Q: What surface does the binder cover? The target is an SGNH hydrolase-type esterase domain-containing protein from Cytophagales, possibly just one domain of it.

Target: MFLTSCDNLLDKIVPSKKDDRDKTLAFFGDSLTIGTGGTRSLGDWVGDAFSGRPTFTDGINGQIALSIAIRQGGVPLTLSVAGGKFDGTNPVAVTKLNNEFLSTPLNSNVYSKTGTLAGVKCTITRKALPDVGERYTVQPVTKAAETDTANKPLSETQPDIPVPDDSVFELEDAVRLRTATQILWYGRNDMTWGQPTDNILSAIKSSVAYIAEPRRYLVLGILPASTENKGTERYAKVTAFNDDLAMLYRDSYVPMTPPTDSEMNAIGFTPSTEDLEDIEKGNFPRRMRAANNTDEIHLNNFGYQIVANRVVRKIKDLKY

Starting binder: MELTDEERKEIRDEAFEEFMKGMRALIRLMKKLKEAGLPEAVKKVREMEKEFKKEYQEFMDSL

Co-folded model of the target and the binder:
Amino acid sequence: MFLTSCDNLLDKIVPSKKDDRDKTLAFFGDSLTIGTGGTRSLGDWVGDAFSGRPTFTDGINGQIALSIAIRQGGVPLTLSVAGGKFDGTNPVAVTKLNNEFLSTPLNSNVYSKTGTLAGVKCTITRKALPDVGERYTVQPVTKAAETDTANKPLSETQPDIPVPDDSVFELEDAVRLRTATQILWYGRNDMTWGQPTDNILSAIKSSVAYIAEPRRYLVLGILPASTENKGTERYAKVTAFNDDLAMLYRDSYVPMTPPTDSEMNAIGFTPSTEDLEDIEKGNFPRRMRAANNTDEIHLNNFGYQIVANRVVRKIKDLKY
Amino acid sequence: MELTDEERKEIRDEAFEEFMKGMRALIRLMKKLKEAGLPEAVKKVREMEKEFKKEYQEFMDSL
């Protein structure tokens, strides 16, 4: 017990250094991040291994890398509003937006984000209407308890504040999560739609650069589609890009290579010979794919558990 | 006979390893049969695969 006694004495003399870092695990991505094809998000799967740590999962089906980097904060969101000013507490139409960062062709869900525009706390909202298309509005956050002047609700005592053209909308989640451990998983849709891979790389670099020092993050590789197998040009494009990510991010890179025998055993997955043929072709096994093996992109719960277990292992190994 | 949790895990891991060796052997066999133009033989090997998986799963469930 003498070593314990010495440690206790040091605590009494020199205050213990408290680990007060942000323990949040923040997941930014697309349909894969929210677990489309399974029953749980990637954040939920990973969060089970880290009881008591906050998790934040932000994915929108069908989004390309630039939209995700804007939601995450790596690329600034800029906009203009109708009339060039707020209109009391009313929503104002967004007339120019550098990227439709809450939009997707895959659904008409209402998406909203809180942030600051021209010093005013606001909500930006995306709506997709069948006859009209994409609509964005910005509305000041209504009455809250009085705080400092930076957080005071506009509607009570303020004139309609001007909003200069191309004003920055500073996303609250993006600012708040700069200190989180971030799990970045995006670029699959860029690959699917034939966008330049330099767009993906530029977006990922911007996201990582936005993270506060000391940067804690993981970059997940592009998941090959079920038709992207060894010997195809699309496989070569995906794997060449993933090789670039691996070289750049090193210990912070999480591969999307097929599961190993040990990884399959760990989740109780019993492969068929067809599954093993898929693995030999460089792909996730078909029984890890969504929609009874007919979805070319998304995983089922088995596939997401493989990815989640890789993320969990990296977080533990890197002491994030 | 009662196994410890550690002994049970070791047996499960060894059984999975041997199962995977068997499945890969079936893949090699099917590949050779396809190259030989013997689709009915490939079909029979797929029936063997189904039975092998069933027996493996029954063994694992018994642990």
């Amino acid at each position: 017990m003498f070593l314990t006694s010495c440690d206790n004495l040091l605590d009494k003399i020199v205050p213990s250094k408290k680990d007060d870092r942000d323990k949040t695990l923040a997941f930014f991505g697309d349909s894969l991040t929210i677990g489309t094809g399974g029953t749980r998000s990637l954040g939920d799967w990973v969060g089970d291994a880290f009881s008591g740590r906050p998790t934040f999962t932000d994915g929108i089906n069908g989004q390309i890398a630039l939209s995700i980097a804007i939601r995450q904060g790596g690329v600034p969101l800029t906009l203009s509003v109708a009339g060039g000013k707020f209109d009391g507490t009313n929503p104002v139409a967004v007339t120019k937006l550098n990227n439709e960062f809450l939009s997707t062709p895959l659904n008409s869900n209402v998406y909203s984000k809180t942030g600051t525009l021209a010093g005013v706390k606001c909500t930006i909202t995306r709506k997709a209407l069948p006859d009209v298309g994409e609509r964005y509005t910005v509305q000041p956050v209504t009455k809250a308890a009085e705080t400092d002047t930076a957080n005071k609700p506009l509607s009570e005592t303020q004139p309609d504040i001007p909003v200069p053209d191309d004003s920055v909308f500073e996303l609250e989640d993006a600012v708040r999560l700069r200190t989180a451990t971030q799990i970045l998983w995006y670029g699959r849709n860029d690959m699917t739609w034939g966008q330049p891979t330099d767009n993906i790389l530029s977006a990922i670099k911007s996201s990582v650069a936005y993270i506060a020092e000391p940067r804690r993050y993981l970059v997940l590789g592009i998941l090959p589609a079920s038709t992207e197998n060894k010997g195809t040009e699309r496989y070569a494009k995906v794997t060449a890009f993933n090789d670039d990510l691996a070289m750049l991010y090193r210990d912070s890179y999480v591969p999307m290579t097929p599961p190993t025998d040990s990884e399959m055993n760990a989740i109780g997955f019993t492969p068929s010979t067809e599954d093993l043929e898929d693995i030999e072709k460089g792909n996730f096994p078909r029984r890890m794919r969504a929609a009874n093996n007919t979805d070319e992109i998304h995983l089922n719960n088995f596939g997401y558990q493989i990815v989640a277990n890789r993320v969990v292992r990296k977080i533990k190994d890197l002491k994030y | 006979m009662e196994l410890t949790d550690e002994e049970r895990k070791e047996i499960r891991d060894e059984a999975f390893e041997e199962f995977m060796k068997g499945m890969r052997a079936l893949i090699r066999l099917m590949k050779k049969l396809k190259e030989a133009g013997l689709p009915e033989a490939v079909k029979k090997v797929r029936e063997m695969e189904k039975e092998f998986k069933k027996e493996y799963q029954e063994f694992m469930d018994s642990l």

A: The binder's two helices cover a loop, F269 to S272, and the helices flanking it. These carry the acidic D261, E274, E277 and E280, the polar N265 and T273, the hydrophobic M264 and L276, and the basic R287. All structures and outcomes here come from a prediction model, so real binding may differ.

Q: The starting binder is the template, meaning the best design so far. What do the binder mutations M30L and Y56M do? M30 rests on the target's T273, and Y56 on T270.

A: Predicted affinity is essentially unchanged, so the template stays. L30 still meets T273, while M56 has no lasting contact. The ring at 56 may contribute little, unless leucine offsets its loss.

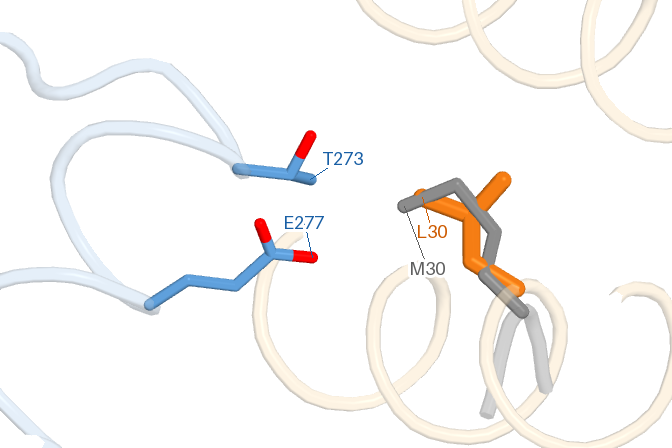
M30L is shown near T273 and E277, with the old side chain gray, the new one orange and target residues blue. In every panel, a dashed line is a polar contact in that particular model; some don't hold up in repeat predictions, and the text doesn't count them.

Q: What about R24K? R24 forms a salt bridge with the target's D261.

A: Predicted affinity falls. K24 keeps the bridge, so charge alone seems insufficient. Arginine's longer reach and broader hydrogen-bonding group may suit D261 better.

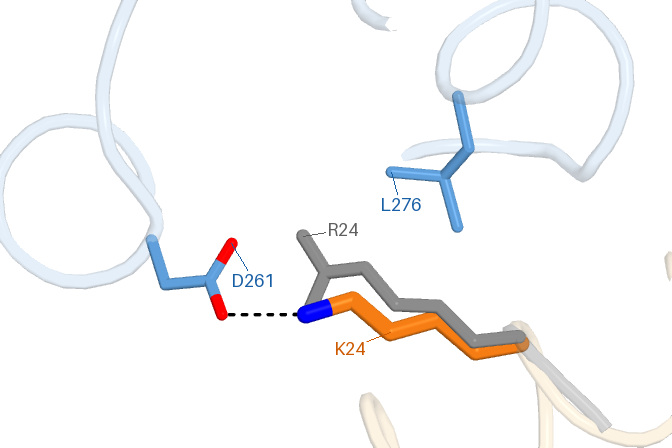
R24K is shown with D261 and L276.

Q: And K53M? K53 lies close to the target's R287.

A: Predicted affinity rises sharply, and this becomes the template. M53 settles against S272, although the binder's M20 loses touch with D261. The gain probably comes from removing repulsion between positive charges and adding packing against the loop.

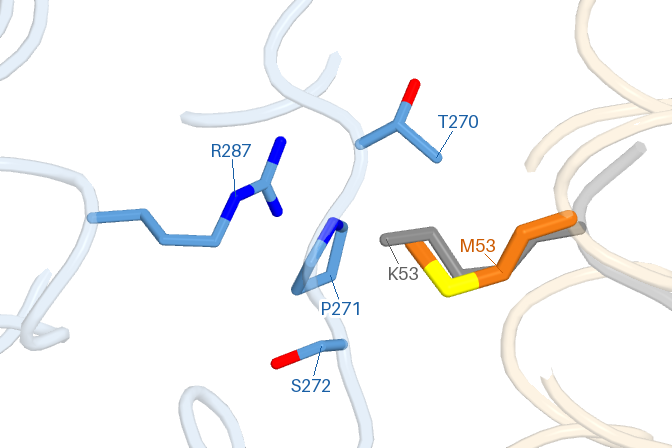
K53M is shown with T270, P271, S272 and R287.

Q: How does E49R fare? E49 lies against the target's T273, hydrogen bonding to its side chain and backbone.

A: There is a large fall in predicted affinity, and the model cannot place the binder reliably. Glutamate accepts hydrogen bonds whereas arginine donates them, so the mutation likely removes an anchor.

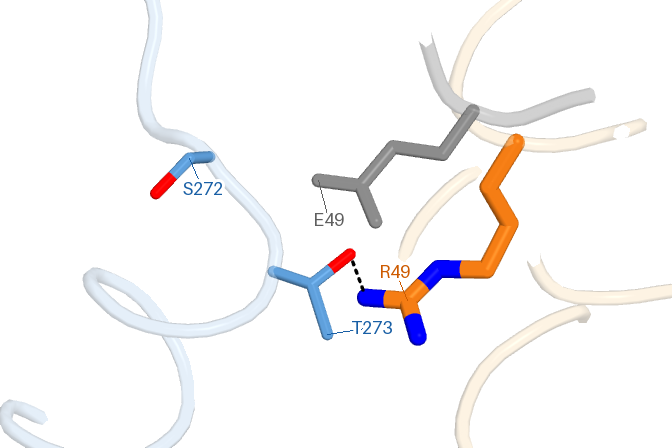
E49R is shown with S272 and T273.

Q: Take I27V with Q57E. I27 contacts the target's T273 and L276, and Q57 hydrogen bonds to T270.

A: Predicted affinity rises, and both mutations join the template. V27 keeps the same partners, E57 only grazes T270, and the binder's M20 leaves L276. These contacts don't explain the gain, and neither mutation can be credited separately.

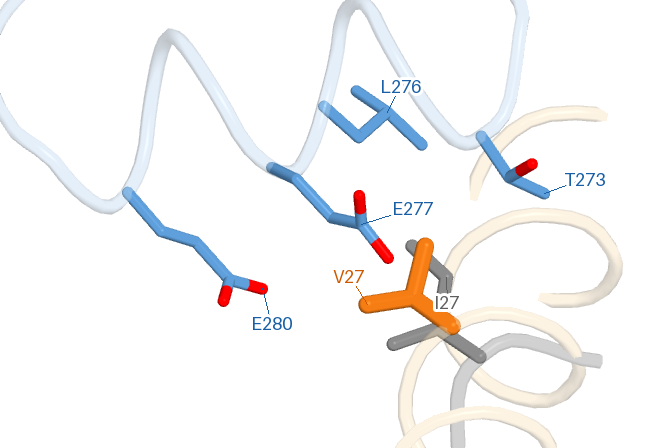
I27V is shown with T273, L276, E277 and E280.

Q: What happens with R24Q and M53F? R24 pairs with the target's D261, and M53 sits on S272.

A: Predicted affinity falls steeply. The binder shifts, with Q24 just brushing L276 and F53 lying on T270 and S272. Losing the salt bridge is a plausible cause, though the bulkier ring could contribute.

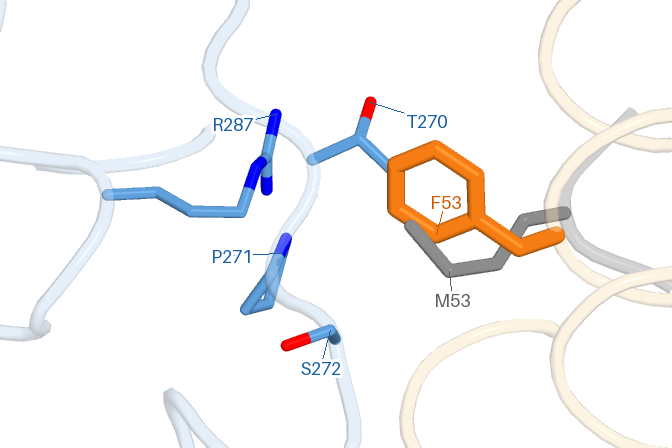
M53F is shown with T270, P271, S272 and R287.

Q: And F19Y with V27L? F19 lies on the target's T270 and P271, and V27 on T273 and L276.

A: This pair raises predicted affinity and gives a new template. Y19 keeps its packing and adds a hydrogen bond to the backbone of P271, while L27 also reaches E277. The added hydroxyl, the longer side chain or both may be responsible.

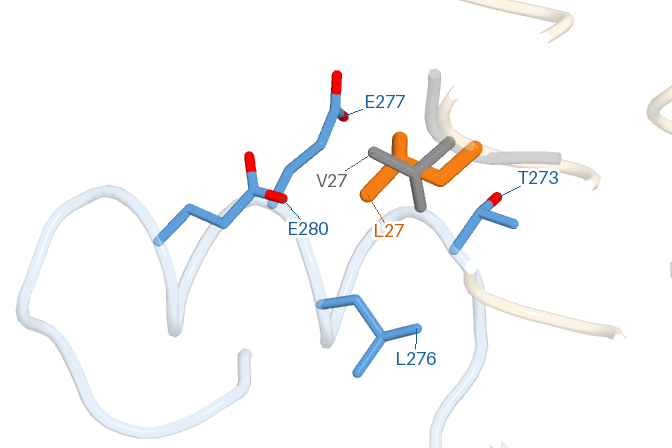
V27L is shown with T273, L276, E277 and E280.

Q: What do F16I and E57Q do? F16 covers the target's D261, M264, N265 and P271, and in this template E57 hydrogen bonds to T270.

A: They lower predicted affinity. I16 touches only N265, Q57 hardly meets T270, and the binder's D13 loses its hydrogen bond to N265, though R24 gains contact with L276. Isoleucine probably cannot span what the ring covers, but E57Q may share the cost.

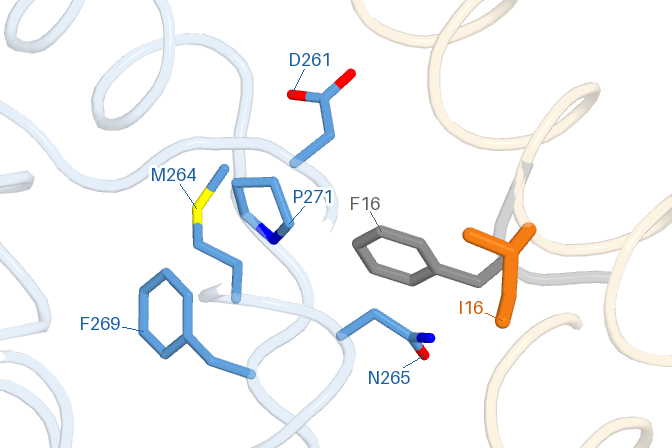
F16I is shown with D261, M264, N265, F269 and P271.

Q: How about K34Q with E49R? K34 forms a salt bridge with the target's E277, and E49 bonds to T273.

A: The fall in predicted affinity is large. Q34 has no stable partner. R49 still touches and hydrogen bonds to T273 but loses the backbone bond, while the binder's M53 gains T270. Since E49R is damaging alone, it could explain much of this, leaving the value of K34 uncertain.

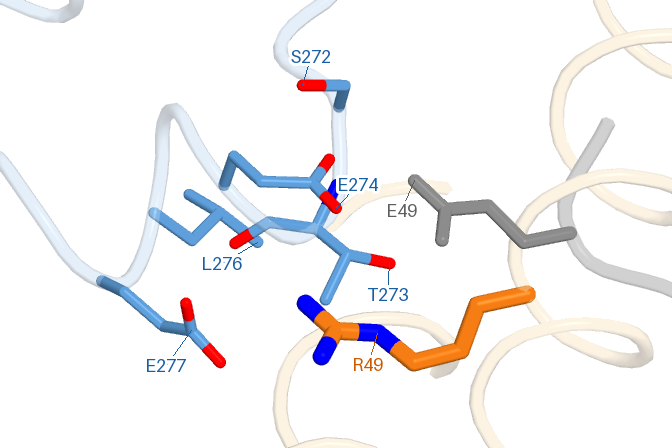
E49R is shown with S272, T273, E274, L276 and E277.

Q: And F16L with K31R? F16 spans the patch around the target's M264, and K31 forms a salt bridge with E280.

A: Predicted affinity falls. R31 preserves the bridge, but L16 reaches only N265, and D13 again loses its hydrogen bond. New contacts from the binder's M20 to L276 and E57 to T270 don't make up for it. The resemblance to F16I points toward the missing ring.

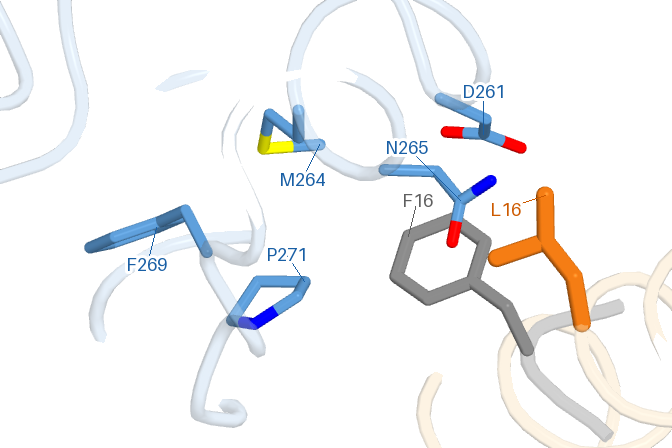
F16L is shown with D261, M264, N265, F269 and P271.

Q: What about R24I with E49L? The original residues bond to the target's D261 and T273, respectively.

A: Predicted affinity falls a long way, and no dependable binding arrangement emerges. Neither hydrophobic side chain can make those polar bonds, which is the likely reason, although their effects cannot be separated.

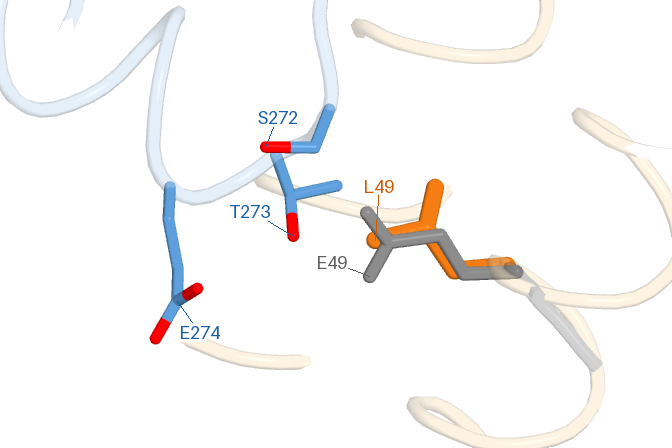
E49L is shown with S272, T273 and E274, with the variant overlaid on the template's pose.

Q: How do F16M and M53W fare? F16 covers the target's D261, M264, N265 and P271, and M53 touches S272.

A: Together they bring a steep fall in predicted affinity. M16 retains only M264 and N265. W53 lies on T270 instead of S272, and the binder's E57 also packs there. Reduced coverage at 16 and excess bulk at 53 could both matter.

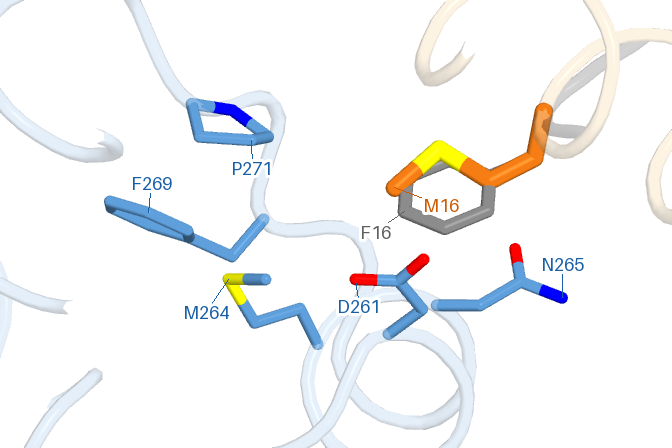
F16M is shown with D261, M264, N265, F269 and P271.

Q: And E49Y alone? E49 hydrogen bonds to the side chain and backbone of the target's T273.

A: Predicted affinity falls sharply. Y49 leans on T273 but hydrogen bonds to E274 instead, and the binder's E57 packs against T270. A bond to a neighbor apparently cannot replace the carboxylate's hold on T273.

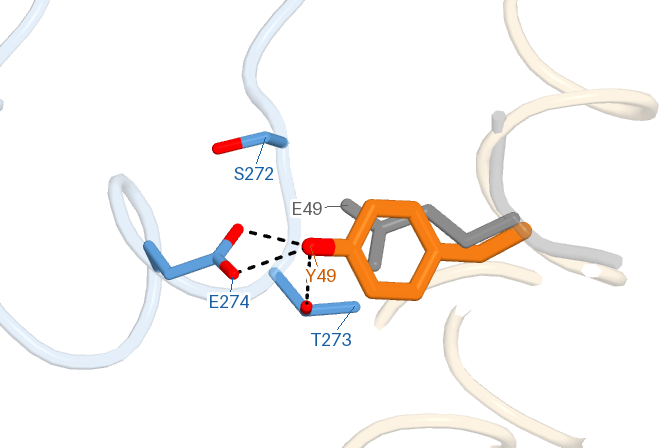
E49Y is shown with S272, T273 and E274.

Q: What comes of M20Q with R46I? M20 now contacts the target's D261 and P271, while R46 only skims E274.

A: The variant's predicted affinity falls. Q20 keeps both partners and adds a hydrogen bond to D261, and I46 makes no consistent contact. A polar amide may be costly to bury here, or removing a positive charge near an acidic surface may hurt.

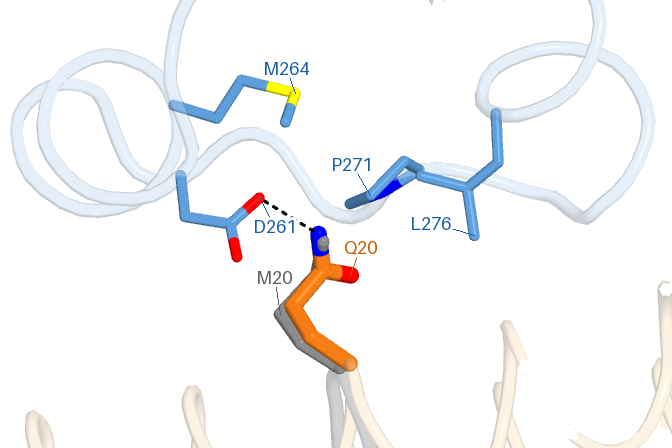
M20Q is shown with D261, M264, P271 and L276.

Q: And M20V with M53F? M20 meets the target's D261 and P271, and M53 meets S272.

A: Predicted affinity holds about level, and the template stays. V20 trades D261 for L276, F53 moves onto T270, and the binder's R24 also touches L276. Both mutations seem tolerated, unless their effects cancel. That suggests R24Q drives the fall when paired with M53F, although the templates differ.

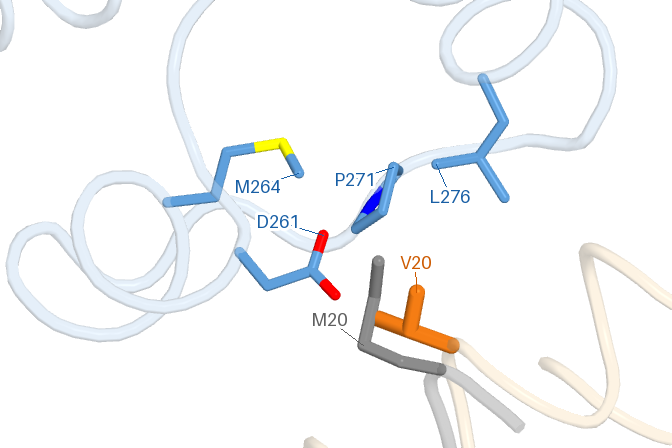
M20V is shown with D261, M264, P271 and L276.

Q: Which design is best overall?

A: The one carrying F19Y, I27L, K53M and Q57E relative to the start. Its predicted affinity is far higher, and the model is confident in its interface.

Final binder: MELTDEERKEIRDEAFEEYMKGMRALLRLMKKLKEAGLPEAVKKVREMEKEFMKEYEEFMDSL

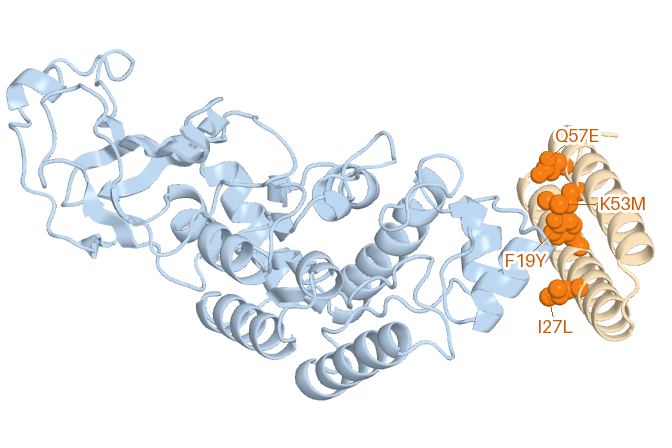
The final complex is shown with the target pale blue, the binder pale orange and side chains that differ from the start as orange spheres.

Q: What does this target want from a binder?

A: The predictions favor glutamate at binder position 49 to hold the target's T273, arginine at 24 to pair with D261, and an uncharged side chain at 53, with methionine the best supported. Phenylalanine at 16 appears to suit the patch around M264 and P271, though its replacements all come with other mutations.

Tyrosine at 19 and leucine at 27 are favored as a pair, covering the loop and the following helix. Hydrophobic residues at 20, 23 and 30 add packing. K31 and K34 meet the target's E280 and E277, D13 bonds to N265, and Y56 and E57 meet T270, but their individual worth is unsettled.

The predictions argue against placing a positive charge near R287, replacing the carboxylate at 49, swapping the arginine at 24 even for lysine, or trading the ring at 16 for a smaller hydrophobic side chain.